# Side-chain replacements in a minibinder against a Chitinophagaceae OmpA family protein

The target was an OmpA family protein from Chitinophagaceae.

Target sequence: MRMTSKAVYYILALSIVLAACKGMTKTQKGAIIGTTGGAAVGAVIGRASGNTALGTIIGAAVGGTAGVLIGKKMDKQAEEIKKDVPNAKVERVGEGIEIEFESKVLFDYDQAGLKSEAKTSLNEFVSILKKYPDTNIEIQGHTDNKGSDAYNDGLSQRRANSVMMYLIDRGIPNSRMNPRAMGENHPKYSNDTEEGRAQNRRVEFLITANEKMKSDAKKEAGSGQ

Starting binder sequence: EDYYSMNDKEMKEYLTELLDNDPKFAKGFKKYLKKKGLKFSKDIDEQLFNALWDFYVEQRIAQ

The two are predicted to dock like this:
Amino acid sequence: MRMTSKAVYYILALSIVLAACKGMTKTQKGAIIGTTGGAAVGAVIGRASGNTALGTIIGAAVGGTAGVLIGKKMDKQAEEIKKDVPNAKVERVGEGIEIEFESKVLFDYDQAGLKSEAKTSLNEFVSILKKYPDTNIEIQGHTDNKGSDAYNDGLSQRRANSVMMYLIDRGIPNSRMNPRAMGENHPKYSNDTEEGRAQNRRVEFLITANEKMKSDAKKEAGSGQ
Amino acid sequence: EDYYSMNDKEMKEYLTELLDNDPKFAKGFKKYLKKKGLKFSKDIDEQLFNALWDFYVEQRIAQ
Repeated sequence: MRMTSKAVYYILALSIVLAACKGMTKTQKGAIIGTTGGAAVGAVIGRASGNTALGTIIGAAVGGTAGVLIGKKMDKQAEEIKKDVPNAKVERVGEGIEIEFESKVLFDYDQAGLKSEAKTSLNEFVSILKKYPDTNIEIQGHTDNKGSDAYNDGLSQRRANSVMMYLIDRGIPNSRMNPRAMGENHPKYSNDTEEGRAQNRRVEFLITANEKMKSDAKKEAGSGQ
Repeated sequence: EDYYSMNDKEMKEYLTELLDNDPKFAKGFKKYLKKKGLKFSKDIDEQLFNALWDFYVEQRIAQ
């Protein structure tokens, strides 16, 4: 597998951009620093175009043959989520998986308590998370731009916490999960239409390889040369 | 039933009752607020409600 010269330049250019973040606002720095999977960095960079960022999970990419092996395992996991988890919007992103649920699927309007119907989707998701235990899960609450920033930060935090607590009670270790309150600050869709706002009101799951999965992939890559 | 299914009003009432009736929980929450640079108030506004919910989650995870 050959990387093109353009791919190398993109990696180098990203490194330079990150080093030049000294003048960014508190919110922009928080988005970059507070997100481990790289999706927030992609979202911040993509936001400059006025479109919701088509995020990739950048940060913890292993790359090379090991990265290809991780991606194949993630392809299988993502396919099962698409098939078995109702109302989930699933996308393979780099070496990870991005999963979205619109908030109305999980919660009543302006509430953080899980609906009974949400539990059906989340139970199927739990089954897959147990089948593939060597992943980390970031749980991001997102809102549209209606309401104050402080209110939306609180609501998004409560929603991410409700989801996490449900998954814990269903046997997913808390050490695998990292809840994040994103508030209104990382829109993926337009806030100028109700359709876009409805899609911004969402919970995202970012699934990435944990250290064991990375180590196993590197060993497999080395032995298979 | 399950607290993750409570609406925000129910959850606020539940946590406020816990704060009022469990001195160990209340003491822990005041310590948590001090660590976060927040001040305790009996009038639980949005910021305090969010902090209270977060503290509760931390307590549940630690058990």

All structures and binding effects described here were computed and should not be taken as experimental findings.

## Tyr4 to Arg and Met6 to Leu

The predicted verdict on Tyr4 to Arg with Met6 to Leu was much weaker binding. The binder's Tyr4, in a loop near the N-terminus, had made a backbone hydrogen bond with target Leu114 and packed against target Lys119, Ser162, Met165, Tyr166 and Asp169. Binder Met6 had only grazed the target. The variant had no reliable pose; losing the ring was a plausible cause, but the replacements were not separated.

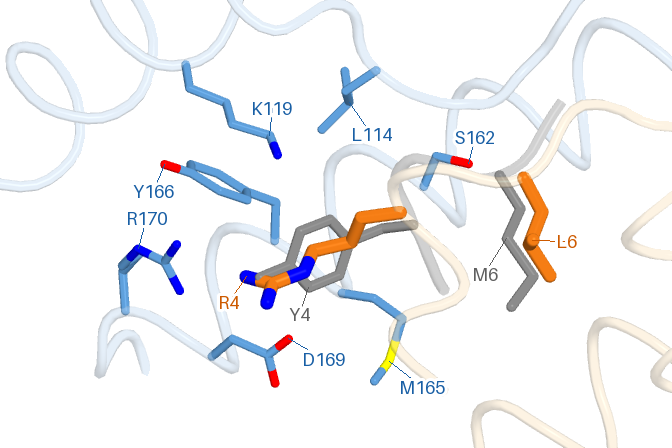
Tyr4 to Arg and Met6 to Leu near target Leu114, Met165 and Tyr166, with old side chains gray, new ones orange and target residues blue. Throughout, dashed lines are the polar contacts of just the one model drawn; a bond that most other predictions lack is treated as absent in the text.

## Asn7 to Asp and Ile61 to Leu

With Asn7 to Asp and Ile61 to Leu in place, the binder was predicted to match the starting design. In the binder's loop, Asp7 rested more fully against target Gln111. In its third helix, Leu61 kept isoleucine's contact with target Asn174 and also reached Met165. The added contact brought no clear gain, and neither replacement was kept.

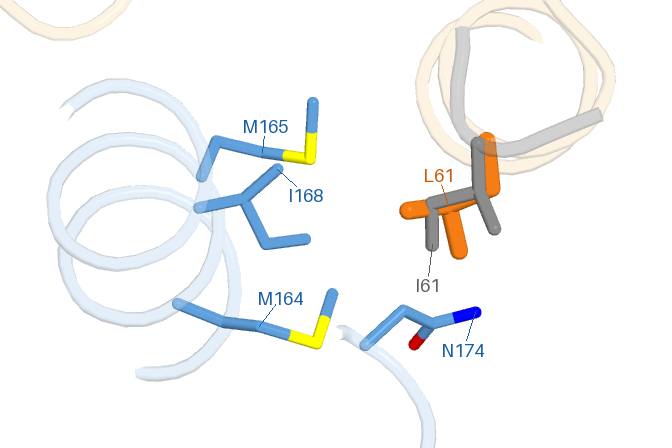
Ile61 to Leu beside target Met165 and Asn174.

## Tyr4 to Asp

Tyr4 to Asp seemed to hurt predicted binding, and the complex could not be modelled with confidence. A short, charged side chain probably could not cover the surface the ring had occupied, and it may have been repelled by target Asp169.

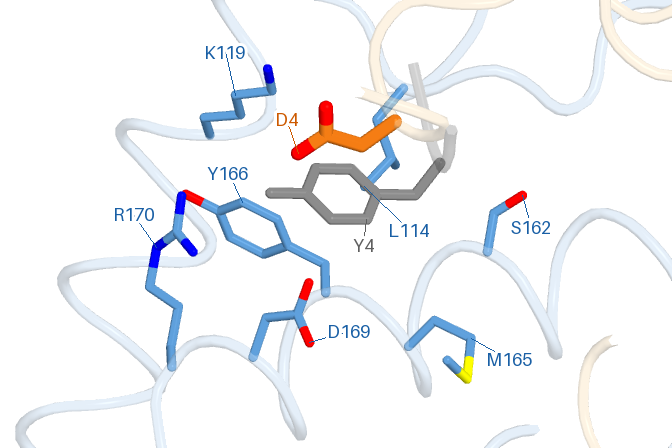
Tyr4 to Asp, laid onto the earlier pose, near target Tyr166 and Asp169.

## Ser5 to Leu and Arg60 to Ile

For predicted binding, Ser5 to Leu with Arg60 to Ile was very harmful. The binder's loop residue Ser5 had hydrogen-bonded to target Lys119, while Arg60, in its third helix, had lain against target Met165. No dependable pose emerged. Leucine lacks serine's hydroxyl and isoleucine lacks arginine's reach, so either could have been responsible.

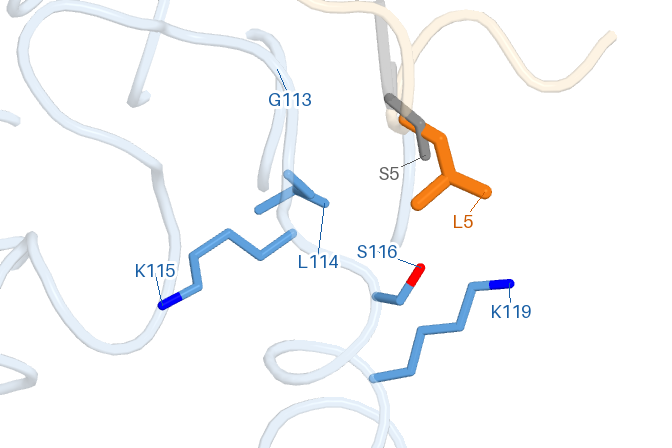
Ser5 to Leu near target Leu114 and Lys119.

## Met6 to Pro

Should Met6 become Pro, the model indicated, recognition of the target would deteriorate sharply. The binder's methionine had merely brushed target Gly113, so contacts did not explain why the pose became uncertain. Proline restricts the backbone and may have distorted the loop carrying binder Tyr4 and Ser5.

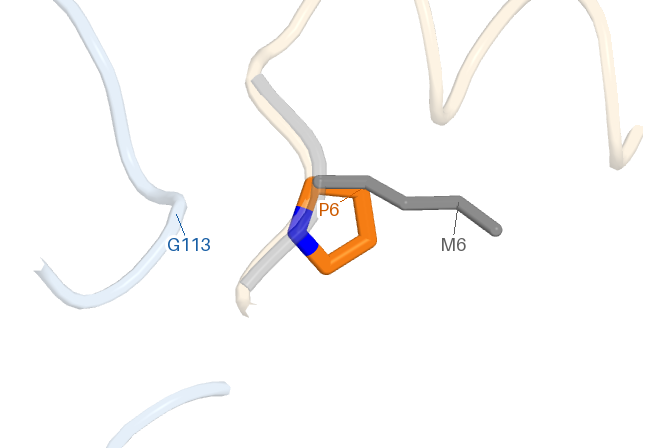
Met6 to Pro, laid onto the earlier pose, beside target Gly113.

## Met6 to Ser

The modelled interaction of the Met6 to Ser variant lost strength against the best design so far, and its placement was unreliable. Since serine also fared poorly, proline's rigidity was unlikely to be the whole story. Methionine may have supported the binder's own loop structure.

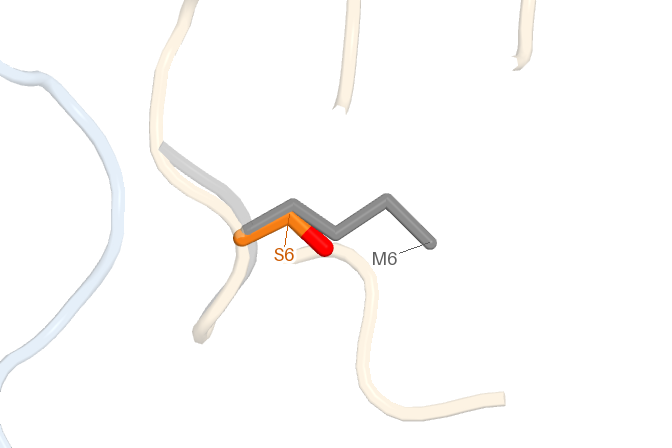
Met6 to Ser, laid onto the earlier pose, with no target residue close enough to draw.

## Asp8 to Thr

The computed verdict on Asp8 to Thr was that binding held steady. In the binder's first helix, threonine preserved the backbone hydrogen bond to target Gln111 and added another hydrogen bond to it. The salt bridge to target Arg158 disappeared, as did binder Asn50's contact with target Gly154. Gains and losses perhaps cancelled, and Asp8 stayed.

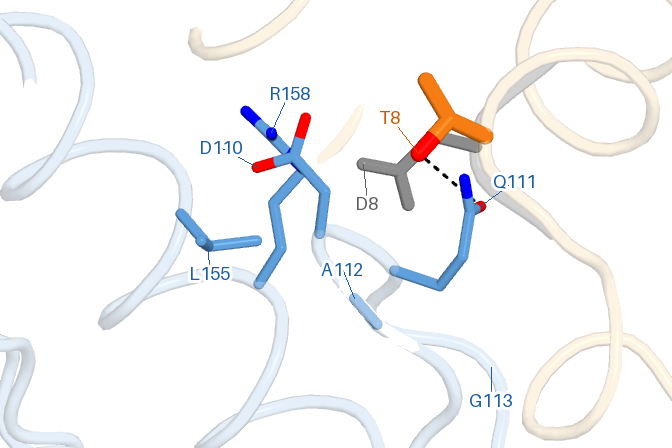
Asp8 to Thr near target Gln111 and Arg158.

## Glu46 to Arg

With Glu46 to Arg in place, the binder was predicted to underperform the best design so far. The glutamate, in the binder's third helix, had packed against target Tyr151 and formed a salt bridge with Arg158. The variant's pose was uncertain, plausibly because reversing the charge turned attraction into repulsion.

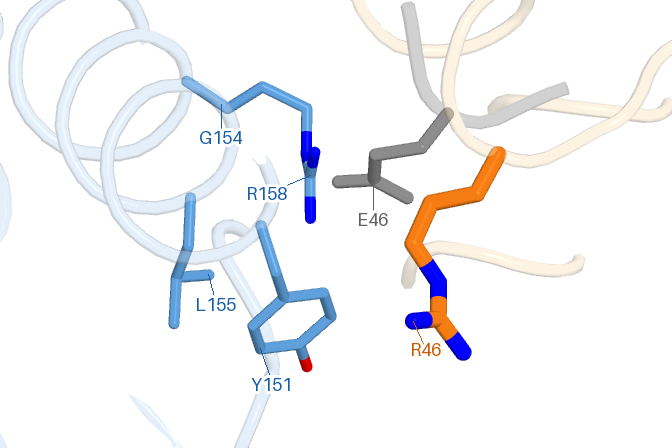
Glu46 to Arg near target Tyr151 and Arg158.

## Trp53 to Tyr and Ile61 to Met

Trp53 to Tyr with Ile61 to Met seemed not to matter for predicted binding. In the binder's third helix, Trp53 had touched target Ala112 and Arg158; tyrosine lay against Arg158 and Asn161 and hydrogen-bonded to Ser162. Binder Met61 touched target Met164 and made a backbone hydrogen bond to Asn174. Opposing effects could have been hidden in the pair, which was not kept.

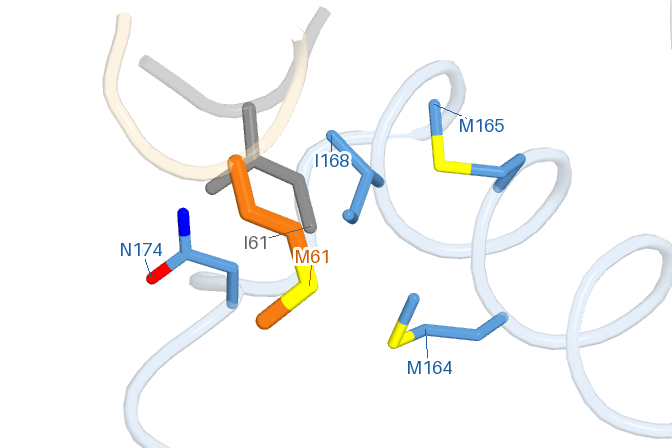
Ile61 to Met near target Met164 and Asn174.

## Trp53 to Phe

For predicted binding, Trp53 to Phe was beneficial. Phenylalanine gave up target Ala112, retained Arg158 and gained Asn161. A smaller ring may have fitted better against this target helix. Tyrosine had made similar contacts without a gain, but its hydroxyl or the accompanying Met61 could have offset the advantage. Phe53 was carried forward in the new best design so far.

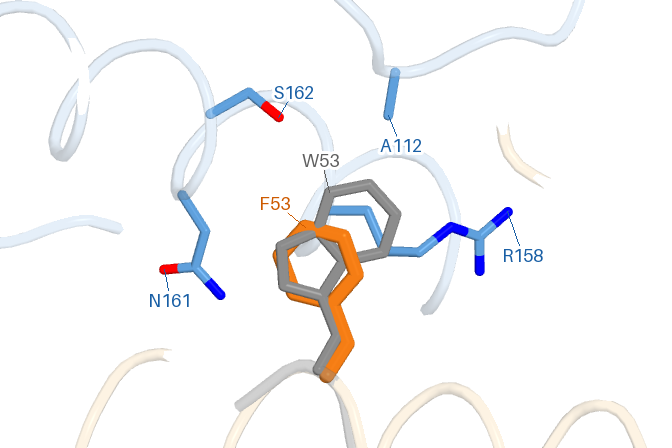
Trp53 to Phe among target Ala112, Arg158 and Asn161.

## Arg60 to His

Should Arg60 become His, recognition of the target was expected to deteriorate. The binder's arginine had packed against target Met165, whereas histidine only skimmed Asp169. The shorter, mostly neutral side chain probably covered the methionine less well and offered less attraction to the aspartate.

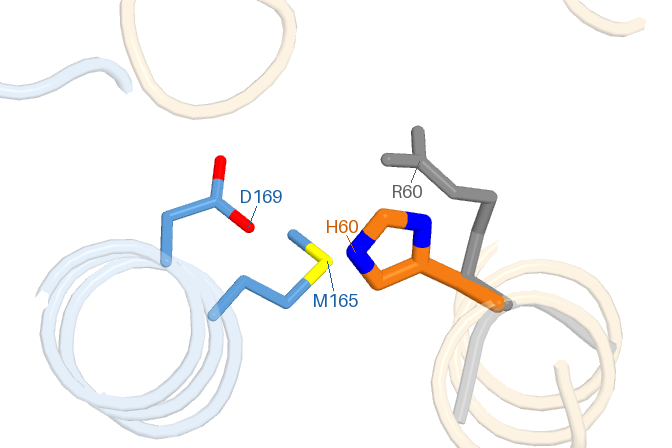
Arg60 to His near target Met165 and Asp169.

## Phe49 to His and Arg60 to Asn

The modelled interaction of the variant combining Phe49 to His and Arg60 to Asn lost much strength against the best design so far. These residues of the binder's third helix had rested on target Arg158 and Met165, respectively, and no trustworthy pose remained. Both replacements removed nonpolar surface, but their shares of the loss were unknown.

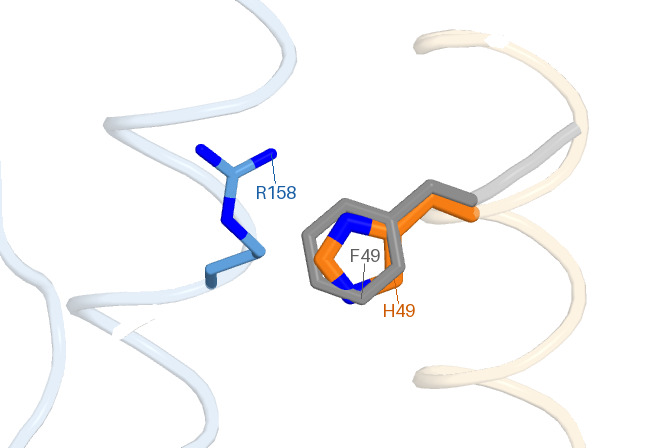
Phe49 to His beside target Arg158.

## Lys24 to Glu

The predicted verdict on Lys24 to Glu was essentially unchanged binding. Neither side chain at this position in the binder's second helix made lasting contact with the target, which likely explained why charge reversal was tolerated here. Lys24 stayed.

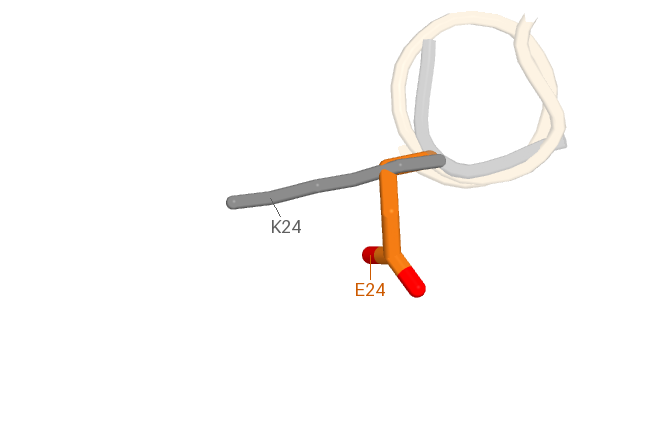
Lys24 to Glu, with the old binder laid onto the new pose and no target residue close enough to draw.

## Tyr4 to Asn

With Tyr4 to Asn in place, the binder was predicted to fall short of the best design so far. Asparagine retained hydrogen bonds to target Leu114 and Asp169 and contact with Tyr166, and binder Arg60 gained a salt bridge to target Asp169. However, packing against target Leu114, Lys119, Ser162, Met165 and Asp169 vanished. As with aspartate, the result suggested that the ring's broad coverage mattered.

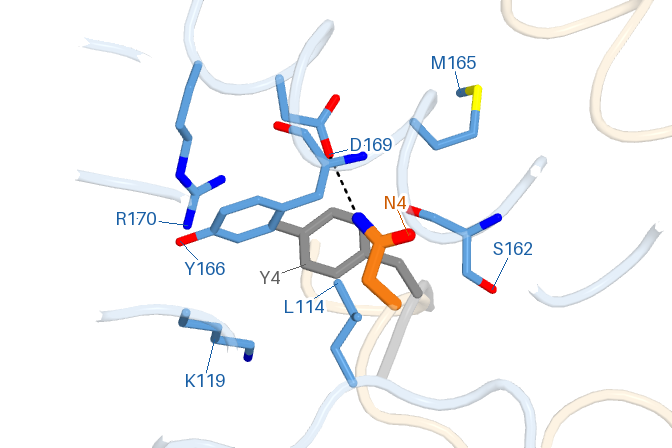
Tyr4 to Asn near target Leu114, Tyr166 and Asp169.

## Met6 to Pro alongside Phe53

Met6 to Pro, now in the binder carrying Phe53, seemed to hurt predicted binding severely. Methionine had only light contact with target Ala112 and Gly113, yet the variant again lacked a credible pose, consistent with a structural role in the binder's loop.

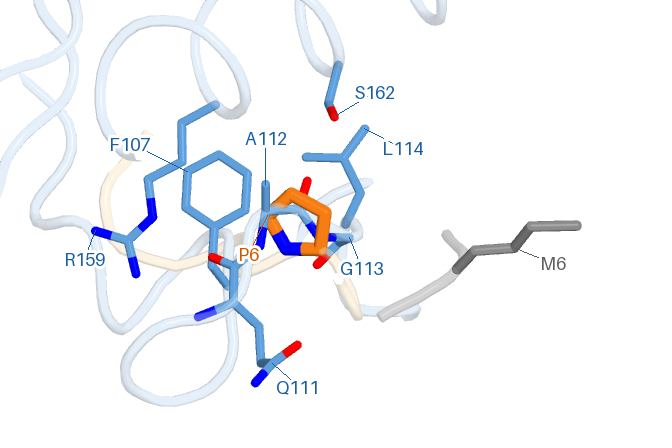
Met6 to Pro, laid onto the earlier pose, near target Ala112 and Gly113.

## Asn50 to Glu

For predicted binding, Asn50 to Glu was very harmful. In the binder's third helix, glutamate kept the contact with target Gly154 and exchanged a hydrogen bond to Arg158 for a salt bridge. Meanwhile, binder Tyr4 lost its hydrogen bond to target Asp169, and binder Glu46 left target Tyr151. The longer, charged side chain may have shifted the interface, costing more than the salt bridge supplied.

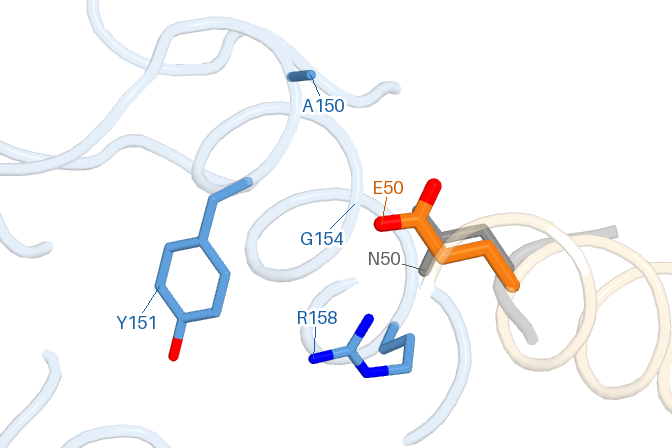
Asn50 to Glu near target Gly154 and Arg158.

## Asp54 to Pro

Should Asp54 become Pro, recognition of the target was expected to deteriorate greatly. The binder's aspartate had hydrogen-bonded to target Asn161; proline instead touched Gln157. A hydrogen bond to target Asp169 also passed from binder Tyr4 to Tyr3. Lacking a backbone NH, proline probably disturbed the binder's third helix besides removing a polar contact.

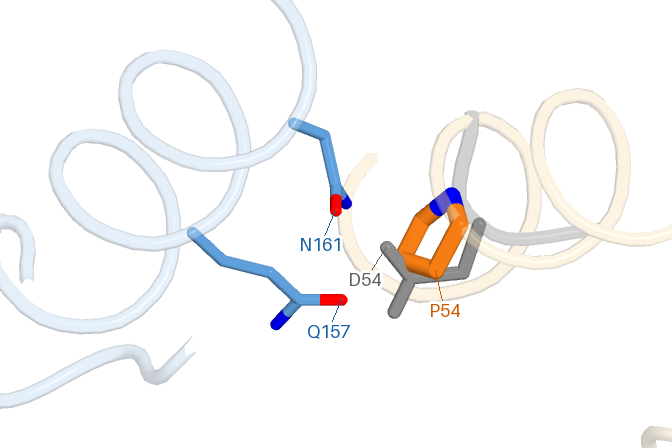
Asp54 to Pro near target Gln157 and Asn161.

## Tyr3 to Phe and Asn50 to Thr

The modelled interaction of the variant combining Tyr3 to Phe and Asn50 to Thr gained considerable strength over the best design so far. In the binder's loop, Phe3 still lay against target Met165. Binder Thr50 retained the contact with target Gly154 and the hydrogen bond to Arg158, adding packing against Gln157 and Arg158.

Elsewhere, binder Asp8 gained a hydrogen bond to the backbone of target Ala112, and binder Tyr56 reached target Met165. Binder Asp2, however, lost its salt bridge to target Lys119 and approached the like-charged Asp169. Compact threonine may have suited a space that glutamate did not, but neither replacement could be credited alone. Both were kept.

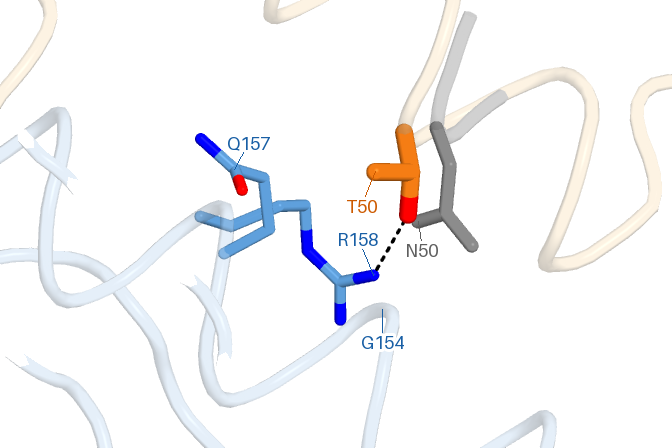
Asn50 to Thr among target Gly154, Gln157 and Arg158.

## The resulting design

The best design overall carried Tyr3 to Phe, Asn50 to Thr and Trp53 to Phe. Its interface was modelled with confidence, and its predicted binding far exceeded that of the starting design.

Final binder sequence: EDFYSMNDKEMKEYLTELLDNDPKFAKGFKKYLKKKGLKFSKDIDEQLFTALFDFYVEQRIAQ

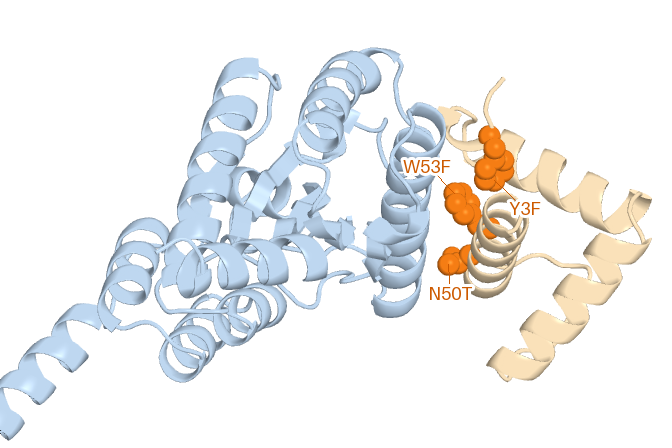
The whole final complex, with the target pale blue, the binder pale orange and side chains that differ from the start as orange spheres.

## What the predictions favored

Around target Met165, Tyr166 and Asp169, the predictions favored broad side-chain coverage: an aromatic ring at binder position 4 and a long arginine at 60, with binder Phe3, Tyr56 and Val57 also resting on the methionine.

Around target Arg158, they favored acidic Glu46 and compact Phe53 in the binder, alongside Phe49. Small, polar Thr50 was favored in combination with Phe3. The binder's Ser5, Asp8 and Asp54 supplied hydrogen bonds to target Lys119, Gln111 and Asn161, respectively, although threonine served about as well at position 8.

The predictions argued against small polar residues at binder position 4, histidine at 60, positive charge at 46, glutamate at 50 and proline at 6 or 54. They also favored retaining binder Met6, despite how little of the target it touched.